The target is acetolactate synthase 2 small subunit from Kangiellaceae, possibly only one domain of it. The binder is an antibody Fv, a VH and VL pair, and residues are numbered sequentially along each chain. Every structure and every verdict on binding here is computed; nothing was measured.

Target sequence: MSRTSNIKIIAKNSLGSLERILRLVRHRGFEVSYFEANSYDIEDGLAITMQVTGERQESNLFHQLYKLVDVIEVNLNSHQKVRSCLGND

Starting design: VH: EVQLVESGGGLVQPGKSLKLSCEASGFSIRHDNMHWVRQAPGRGLESVAYIRFIRGEKKYADAVKGRFTVSRDNAKNLLFLQMNILKSEDTAMYYCARLQPGRDYWGQGTMVTVSS VL: DIQMTQSPSSLPASLGDRVTINCQASQDIIIELNWYQQKPGKAPKLLIYYTEFLQDGVPSRFSGSGSGRDSSFTISSLESEDIGSYYCQQSYEKPPTFGPGTKLEIK

A model of the two together, with the target as the first chain:
């Protein structure tokens, strides 16, 4: 059973932070359908919003994300089905 | 070694002000979300104030909103809680804390007593 | 704010007992539930985060489970050093909120 989750991550914007976060999500078996990252130069901060879909438990993903030295916050919105606007491609 | 040391507590009359300080060492408070949590004698834990890493966003418990202000001095690695218009129900041990999964840490607390 | 409840409020137990504490949130918090231990006169100490993961240095006799609104915390075999108060805390919404606490005592 697939579940779609909306995740917000706040991290330090160190070299490679964005890549490590995205790689981890995909390596844990989640498909990314939406991704947005905003940098905050003054704080050396990175704010990421993504929508992920997978059959695995999200708790392990969040635990693994917090193990990344750059990750400060991981916030999960409630599990809600997102209306698809995609055609049959 | 991570340390958080609160100071500035004491006995104060209702309606007066008090400023608490928290000195951090072993990490930079600039890169973490920082919290003030209080505990009235014989009671449970209550979040008071929170200052976020990103943009320094601040949030407060309803009971203290408009009276308390959280702030930080990143250069000196200090977190502050300015408490105005103190009430007897603000009597509590006040903890400075980093509430971060995997890196959670609390200071020893500073006692604030509000009584006439 | 999300309100948290705990049961029982007081829990007398014998050494070696299996101890369980329950926690309920006023709304769905998914897995964003943490457990703290507070010994008399000391600051709280995080034991479990995200419902089930042990903080570094926490003995394996401690465990947590749950999802949604309901969570539980278990000590598989009570030791004398485990005496104190236990609080659940939601971290789903800011500010985080704590349960009222459970006082664990030796019979």
């Amino acid at each position: 059973m697939s579940r779609t989750s909306n995740i917000k991550i706040i991290a330090k914007n160190s070299l490679g932070s964005l890549e490590r976060i995205l790689r981890l999500v995909r390596h844990r078996g989640f498909e990314v359908s939406y991704f947005e990252a905003n940098s905050y130069d003054i704080e050396d901060g990175l704010a990421i919003t993504m929508q992920v879909t997978g059959e695995r438990q999200e708790s392990n993903l969040f635990h693994q994300l917090y193990k990344l030295v750059d990750v400060i916050e991981v916030n999960l919105n409630s599990h809600q089905k997102v209306r698809s606007c995609l055609g049959n491609d | 070694e991570v340390q958080l040391v609160e100071s500035g507590g004491g006995l104060v009359q209702p309606g007066k002000s008090l400023k608490l300080s928290c000195e951090a060492s072993g990490f930079s408070i600039r890169h973490d979300n920082m919290h003030w949590v209080r505990q009235a004698p014989g009671r449970g834990l209550e979040s008071v104030a929170y200052i976020r890493f990103i943009r320094g966003e601040k949030k407060y418990a309803d009971a203290v909103k408009g009276r308390f202000t959280v702030s930080r001095d990143n250069a000196k690695n200090l977190l502050f809680l300015q408490m105005n218009i103190l009430k007897s129900e603000d009597t509590a041990m006040y903890y400075c804390a980093r509430l971060q999964p995997g890196r959670d840490y609390w200071g020893q607390g500073t006692m604030v007593t509000v009584s006439s | 704010d999300i309100q948290m409840t705990q049961s029982p409020s007081s829990l007398p137990a014998s050494l070696g007992d299996r101890v369980t504490i329950n926690c309920q949130a006023s709304q769905d918090i998914i897995i964003e539930l943490n457990w703290y231990q507070q010994k008399p006169g000391k600051a709280p100490k995080l034991l479990i985060y995200y419902t089930e993961f042990l903080q570094d240095g926490v003995p394996s006799r401690f465990s947590g489970s749950g999802s949604g609104r309901d969570s539980s915390f278990t000590i598989s075999s009570l030791e004398s050093e485990d005496i104190g108060s236990y609080y659940c805390q939601q971290s789903y919404e800011k500010p985080p909120t704590f349960g009222p606490g459970t006082k664990l005592e030796i019979k």

In the starting model, VH covers target strands carrying both charge and grease. R30 and R52 form salt bridges with target D44 and E73, N33 hydrogen-bonds to E73, and F53 nestles among I10, A11, K12, G45 and I72. Nearby, H31 touches K12, I54 meets I10, Y40 and G45, and R55 lies against Y40 while its backbone hydrogen-bonds to E43. Q100 and P101 reach Y66, and Q100 also bonds to the backbone of V71 and I72.

VL sits mostly over the helix running from S59 to Y66, through I31, Y49, Y50, E52 and F53, while I30 and E32 reach L76. This design is the first current lead. Each variant mutates the current lead, and replaces it only if predicted to bind better.

## Variant 1: VH P101Q and VL F53Y

Probably, P101Q with F53Y leaves the binder binding the target just as tightly, so the current lead stays. VH Q101 still touches target Y66, and VL Y53 still touches S59 and H63. VH Q100 loses its contact with I72 and its hydrogen bonds to the backbone of V71 and I72, at no predicted cost. Tyrosine keeps the aromatic ring, which may be why VL 53 tolerates it.

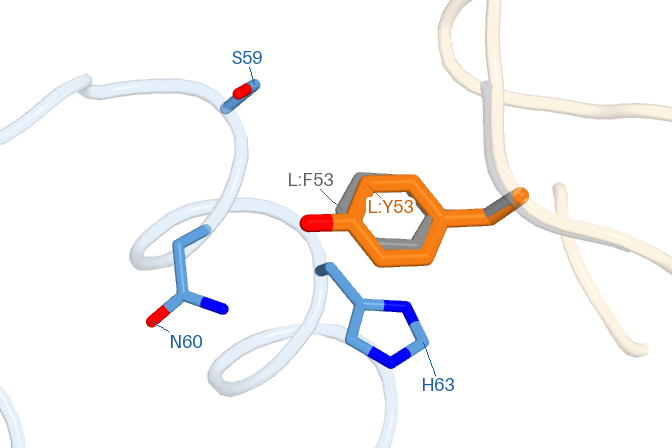
VL F53Y beside target S59, N60 and H63, with the old side chain in gray, the new one in orange and the target in blue. Here and below, any dashes link polar atoms that lie close in one sampled model; some don't hold up in repeat predictions, and the text doesn't count them.

## Variant 2: VH F53Y and VL F53R

Per the model, binding after F53Y in VH and F53R in VL moves sharply downward relative to the current lead, which stays. VH F53 sits among I10, A11, K12, G45 and I72; VL F53 touches S59 and H63. The variant's pose is too uncertain to read new contacts. One plausible reason is that both mutations add polarity where a plain aromatic ring had been, but the pair can't be separated.

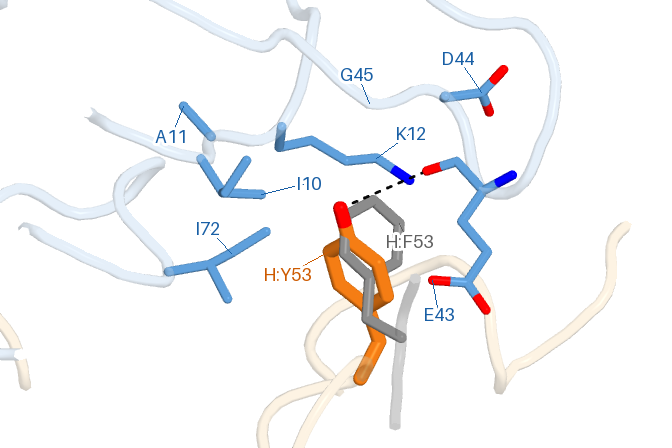
VH F53Y near target I10, A11, K12, E43, D44, G45 and I72.

## Variant 3: VH R52Y and VH F53W

The predicted affinity of the R52Y and F53W variant, set against the current lead, comes out far behind, and the lead is kept. R52 had a salt bridge with target E73, and F53 its mostly hydrophobic surroundings. No reliable pose shows what replaces them. Tyrosine can't supply arginine's positive charge, and tryptophan is bulkier than phenylalanine; either could hurt.

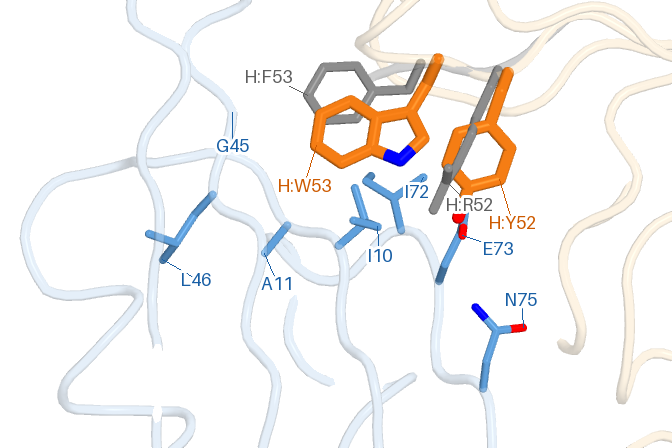
VH R52Y and F53W, laid onto the earlier design's pose, near target I10, A11, G45, L46, I72, E73 and N75.

## Variant 4: VH H31M and VH N33I

Log entry for H31M with N33I: binder likely much looser than the current lead, which carries on unchanged. Before the change, H31 touches target K12, while N33 touches E73 and hydrogen-bonds to it. The new pose is again unreliable. Isoleucine's side chain can't hydrogen-bond, so losing the polar partner for E73 is a likely contributor, though H31M came along too.

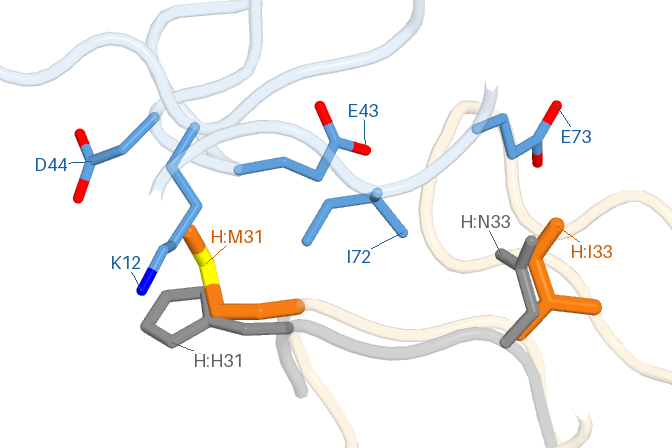
VH H31M and N33I, laid onto the earlier design's pose, near target K12, E43, D44, I72 and E73.

## Variant 5: VH Q100L and VL F53N

Q100L and F53N, both within the binding region, have a neutral predicted influence on binding to the target, so the current lead remains. L100 keeps contact with Y66 and I72 but gives up the hydrogen bonds to the backbone of V71 and I72. VL N53 keeps H63 and loses S59. Elsewhere, VH R103 gains a hydrogen bond to the backbone of Y66, and VL I31 and E52 pick up E58 and S59. These gains may offset the losses.

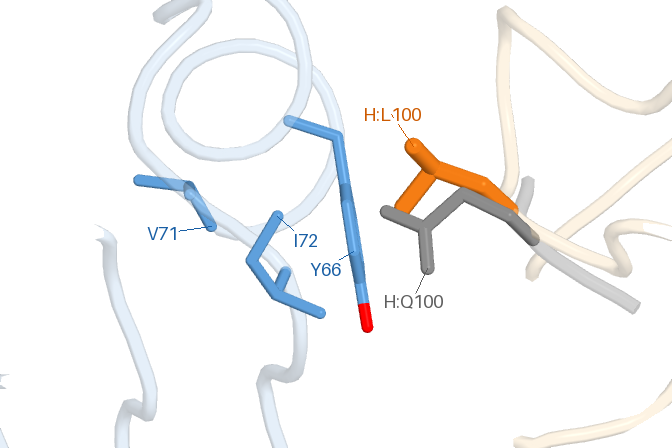
VH Q100L near target Y66, V71 and I72.

## Variant 6: VH D32N and VL T51A

Looking at D32N with T51A, the predicted binding verdict is favorable, and this variant becomes the current lead. Neither site explains it through contacts: VH 32 only grazes I72 before and after, and VL 51 has no steady contact either way. Elsewhere, H31 gains a hydrogen bond to the backbone of E43 and R103 one to that of Y66, while Q100 loses its bond to the backbone of I72. D32N also removes a negative charge near an acidic patch, which may help.

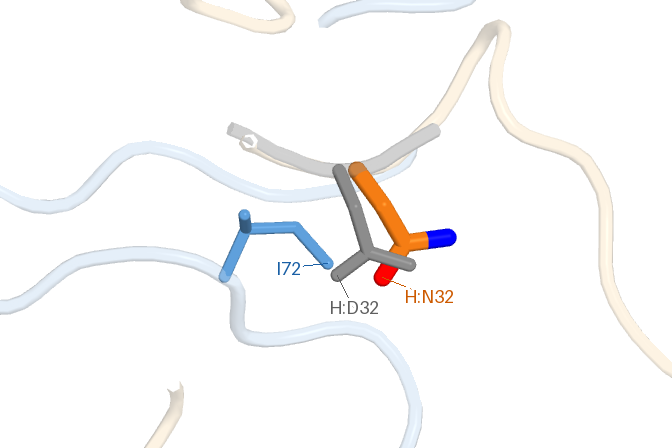
VH D32N beside target I72.

## Variant 7: VH N33Y and VH F53S

Probably, N33Y with F53S leaves the binder binding the target far less tightly, so the lead from variant 6 stays. N33 holds E73, and F53 now also touches E43 besides its earlier neighbors. The new pose can't be trusted in detail. Serine is small and polar, a poor substitute for a large ring in a largely hydrophobic setting, but the larger side chain at 33 may matter as well.

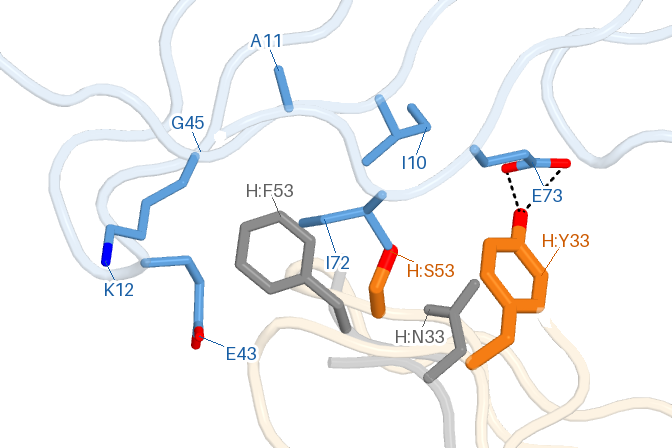
VH N33Y and F53S near target I10, A11, K12, E43, G45, I72 and E73.

## Variant 8: VL I30T and VL I31Y

Per the model, binding after I30T and I31Y moves upward relative to the current lead, and the variant takes its place. T30 exchanges a contact with H79 for a marginal one with K81. Y31 does more: where I31 met only S59, it reaches Q57, E58, S59 and F62 and hydrogen-bonds to E58. VH H31 loses its bond to the backbone of E43. Tyrosine's size and hydroxyl may account for the gain, though I30T isn't ruled out.

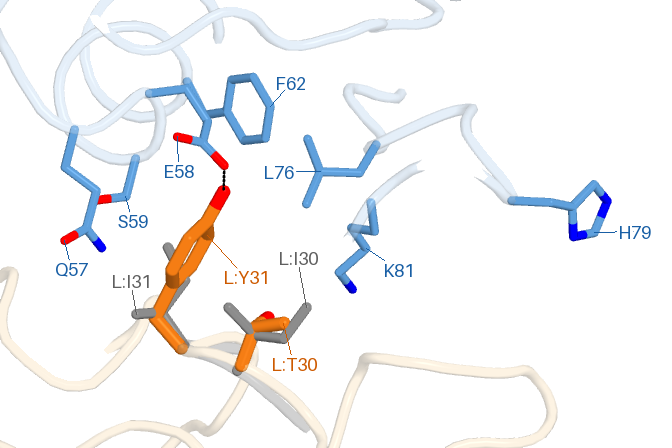
VL I30T and I31Y near target Q57, E58, S59, F62, L76, H79 and K81.

## Variant 9: VH R52K and VH F53I

The predicted affinity of the R52K and F53I variant, set against the current lead, comes out far behind, so the lead holds. K52 is still positively charged and keeps the salt bridge with E73. I53, however, keeps only I72 of F53's six target neighbors. N33 also loses its close contact with E73, and VL Y50 its bond to the backbone of V74. Isoleucine's smaller, non-aromatic side chain probably fills the space less well.

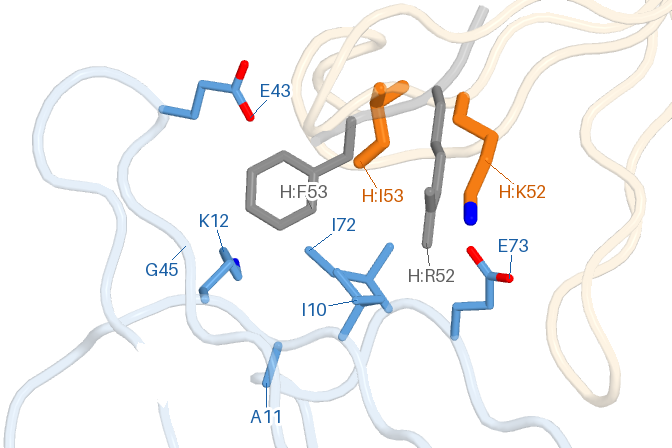
VH R52K and F53I near target I10, A11, K12, E43, G45, I72 and E73.

## Variant 10: VL Y31H and VL Y92Q

Log entry for Y31H with Y92Q: binder likely on par with the current lead, which stays. H31 loses every contact Y31 had, including the hydrogen bond to E58, and Q92 gives up a marginal touch on K81. VH Q100 and VL Y50 also lose Y66, and Y50 its bond to the backbone of V74. The contacts don't explain why so much loss costs nothing.

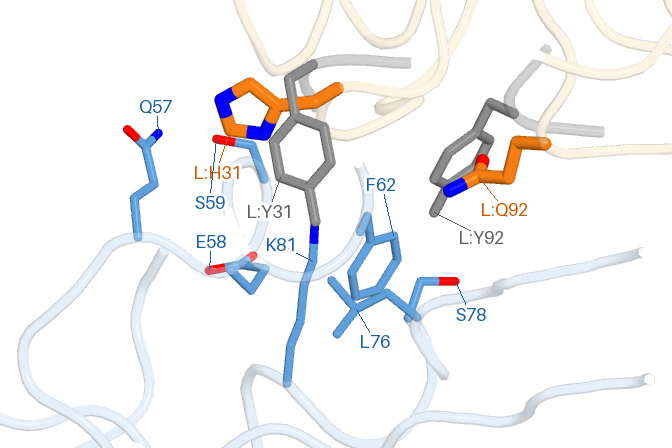
VL Y31H and Y92Q near target Q57, E58, S59, F62, L76, S78 and K81.

## Variant 11: VH Y50F and VH F53P

Y50F and F53P, within the binding region, strongly disfavor predicted binding to the target, and the current lead is retained. Y50 only grazed E73, and F50 has no steady contact. P53 keeps I72 alone. N33 loses E73 entirely and I54 loses I10, while H31 gains I72. Proline lacks the aromatic bulk of phenylalanine, a likely part of the problem.

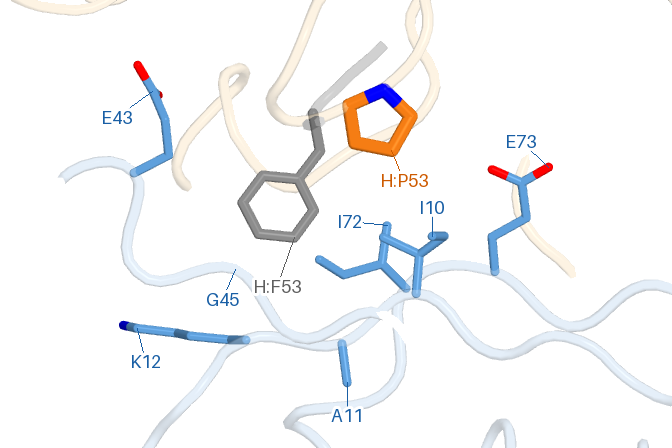
VH F53P near target I10, A11, K12, E43, G45, I72 and E73.

## Variant 12: VH R52Q and VH R103F

Looking at R52Q with R103F, the predicted binding verdict is strongly unfavorable; the current lead stays. R52 had its salt bridge with E73, and R103 touched V69 and hydrogen-bonded to the backbone of Y66, L68, V69 and V71. Q52 and F103 make no steady contact. VL K94 forms a new salt bridge with E73, apparently without making up the difference. Both mutations remove a positive charge, which probably matters.

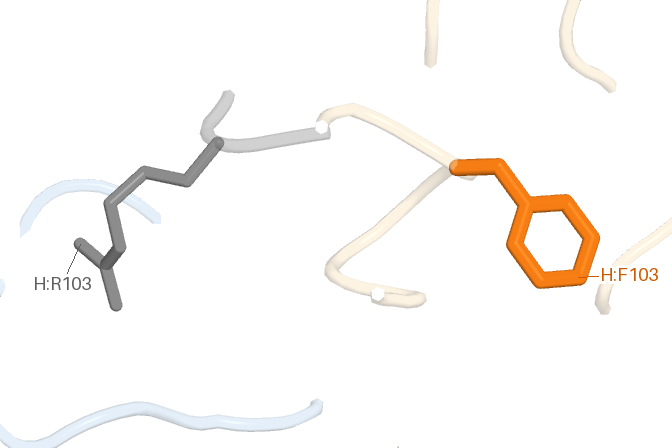
VH R103F, with the old binder laid onto the new pose and no target residue close enough to be drawn.

## Variant 13: VH N33H and VH I54Y

Probably, N33H with I54Y leaves the binder binding the target far less tightly, and the lead is unchanged. H33 keeps its contact and hydrogen bond with E73 and adds I72. Y54 keeps Y40 but loses I10. Nearby, R52 loses its salt bridge with E73 and R55 its backbone bond to E43. Both new side chains are larger, so crowding may have disturbed these neighbors.

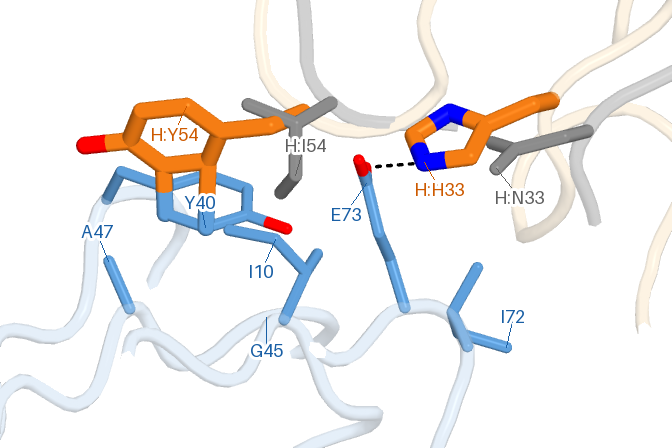
VH N33H and I54Y near target I10, Y40, G45, A47, I72 and E73.

## Variant 14: VH R55H and VH G102M

Per the model, binding after R55H and G102M moves upward relative to the current lead, and this variant succeeds it. H55 keeps what R55 had: contact with Y40 and a backbone hydrogen bond to E43. G102 touched nothing steadily, whereas M102 reaches Y66 and K67. I54 loses Y40. The added hydrophobic side chain at 102 is a plausible source of the gain, but the pair was tested together.

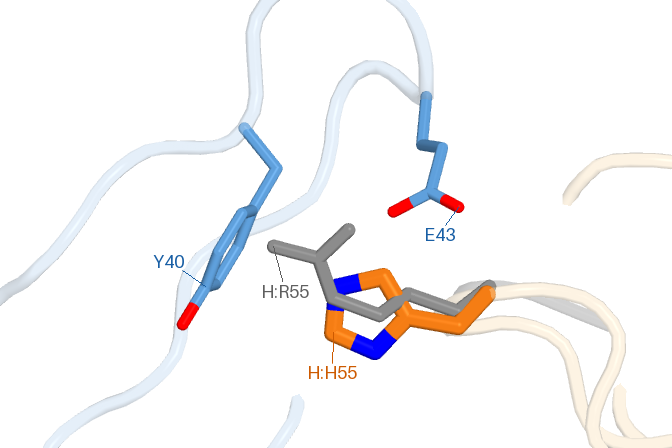
VH R55H near target Y40 and E43.

## Variant 15: VH F53V and VL Y49R

The predicted affinity of the F53V and Y49R variant, set against the current lead, comes out far behind, and the lead stands. V53 keeps I72 and gains Y40, but loses I10, A11, K12, E43 and G45. VL R49 trades the contact and hydrogen bond with H63 for contact with Y66. H55 also loses its backbone bond to E43. Valine is probably too small to fill phenylalanine's place.

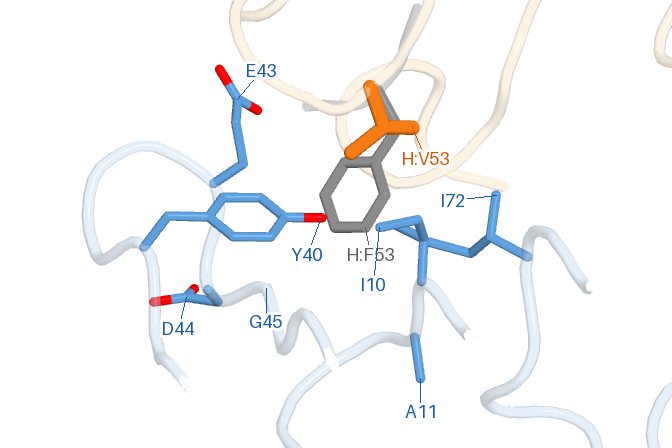
VH F53V near target I10, A11, Y40, E43, D44, G45 and I72.

## Variant 16: VH F53L and VH Q100S

Log entry for F53L with Q100S: binder likely looser than the current lead, which stays. The drop is plain rather than large. L53 keeps only I10. S100 merely grazes Y66 and I72 and loses the hydrogen bond to the backbone of V71. H55's backbone bond to E43 goes too. Both replacements are smaller, which probably explains some of the lost contact.

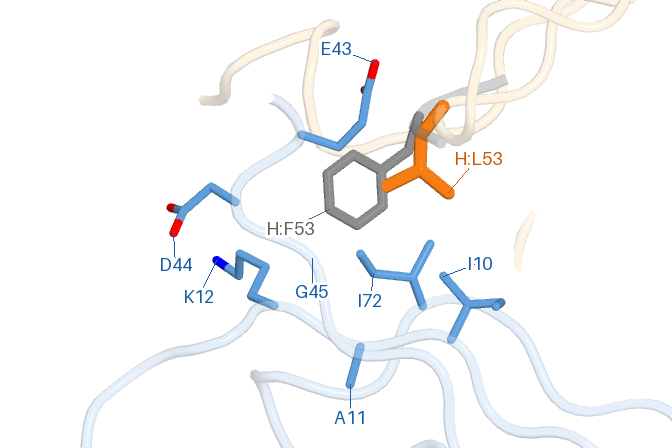
VH F53L near target I10, A11, K12, E43, D44, G45 and I72.

## Variant 17: VL Y31R and VL Y49F

Y31R and Y49F, both in the binding region, have a neutral predicted influence on binding to the target, so the current lead is kept. R31 makes no steady contact, losing E58 and S59. F49 gives up the hydrogen bond to H63 but still touches it and adds F62. That retained aromatic contact may help explain the tolerance at 49.

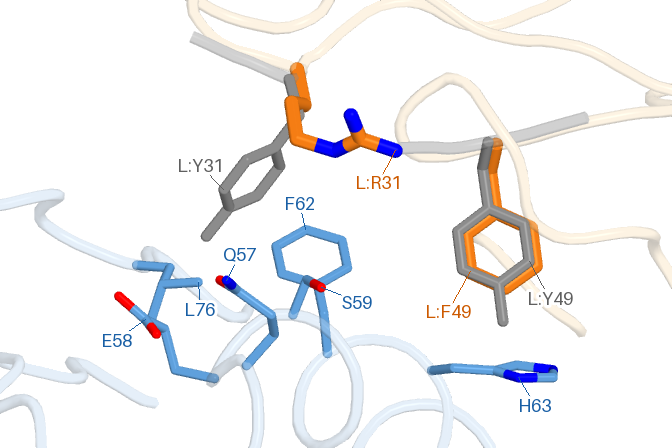
VL Y31R and Y49F near target Q57, E58, S59, F62, H63 and L76.

## What this target wants from a binder

The overall best is the lead set by variant 14, carrying D32N, R55H and G102M in VH and I30T, T51A and I31Y in VL. It is predicted to bind far better than the starting design, with moderate confidence in its modelled interface.

Final design: VH: EVQLVESGGGLVQPGKSLKLSCEASGFSIRHNNMHWVRQAPGRGLESVAYIRFIHGEKKYADAVKGRFTVSRDNAKNLLFLQMNILKSEDTAMYYCARLQPMRDYWGQGTMVTVSS VL: DIQMTQSPSSLPASLGDRVTINCQASQDITYELNWYQQKPGKAPKLLIYYAEFLQDGVPSRFSGSGSGRDSSFTISSLESEDIGSYYCQQSYEKPPTFGPGTKLEIK

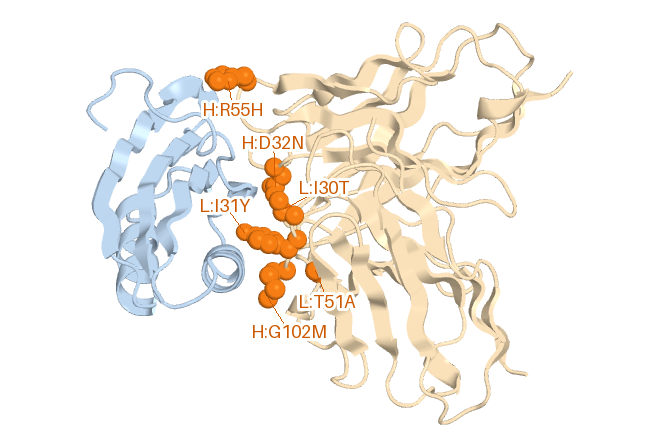
The whole final complex, with the target in pale blue, the binder in pale orange and the side chains that differ from the start as orange spheres.

The predictions favor phenylalanine at VH 53, set among I10, A11, K12, E43, G45 and I72. Tyrosine, tryptophan, serine, isoleucine, proline, valine and leucine all came out behind there, though always alongside a second mutation.

Next to it, target E73 appears to want a positive charge and a polar partner: arginine at VH 52 and asparagine at VH 33. Every replacement tried at either position fell far behind, again in pairs. Lysine at 52 and histidine at 33 did so even while keeping their bonds to E73, so holding that contact isn't enough. Keeping R103 and I54 in VH also looks prudent.

Around Y66, methionine at VH 102 is a promising hydrophobic addition, while P101Q and Q100L are tolerated. Q100S appears only in a losing pair.

The VL side is more forgiving. Tyrosine at 31 arrived with a gain, yet histidine and arginine there came out even, so its contacts may not be essential. Position 49 accepts phenylalanine, and 53 accepts tyrosine or asparagine. Arginine at either 49 or 53 appears only in heavily losing pairs, each with a VH F53 mutation, so it is a risk rather than a proven fault.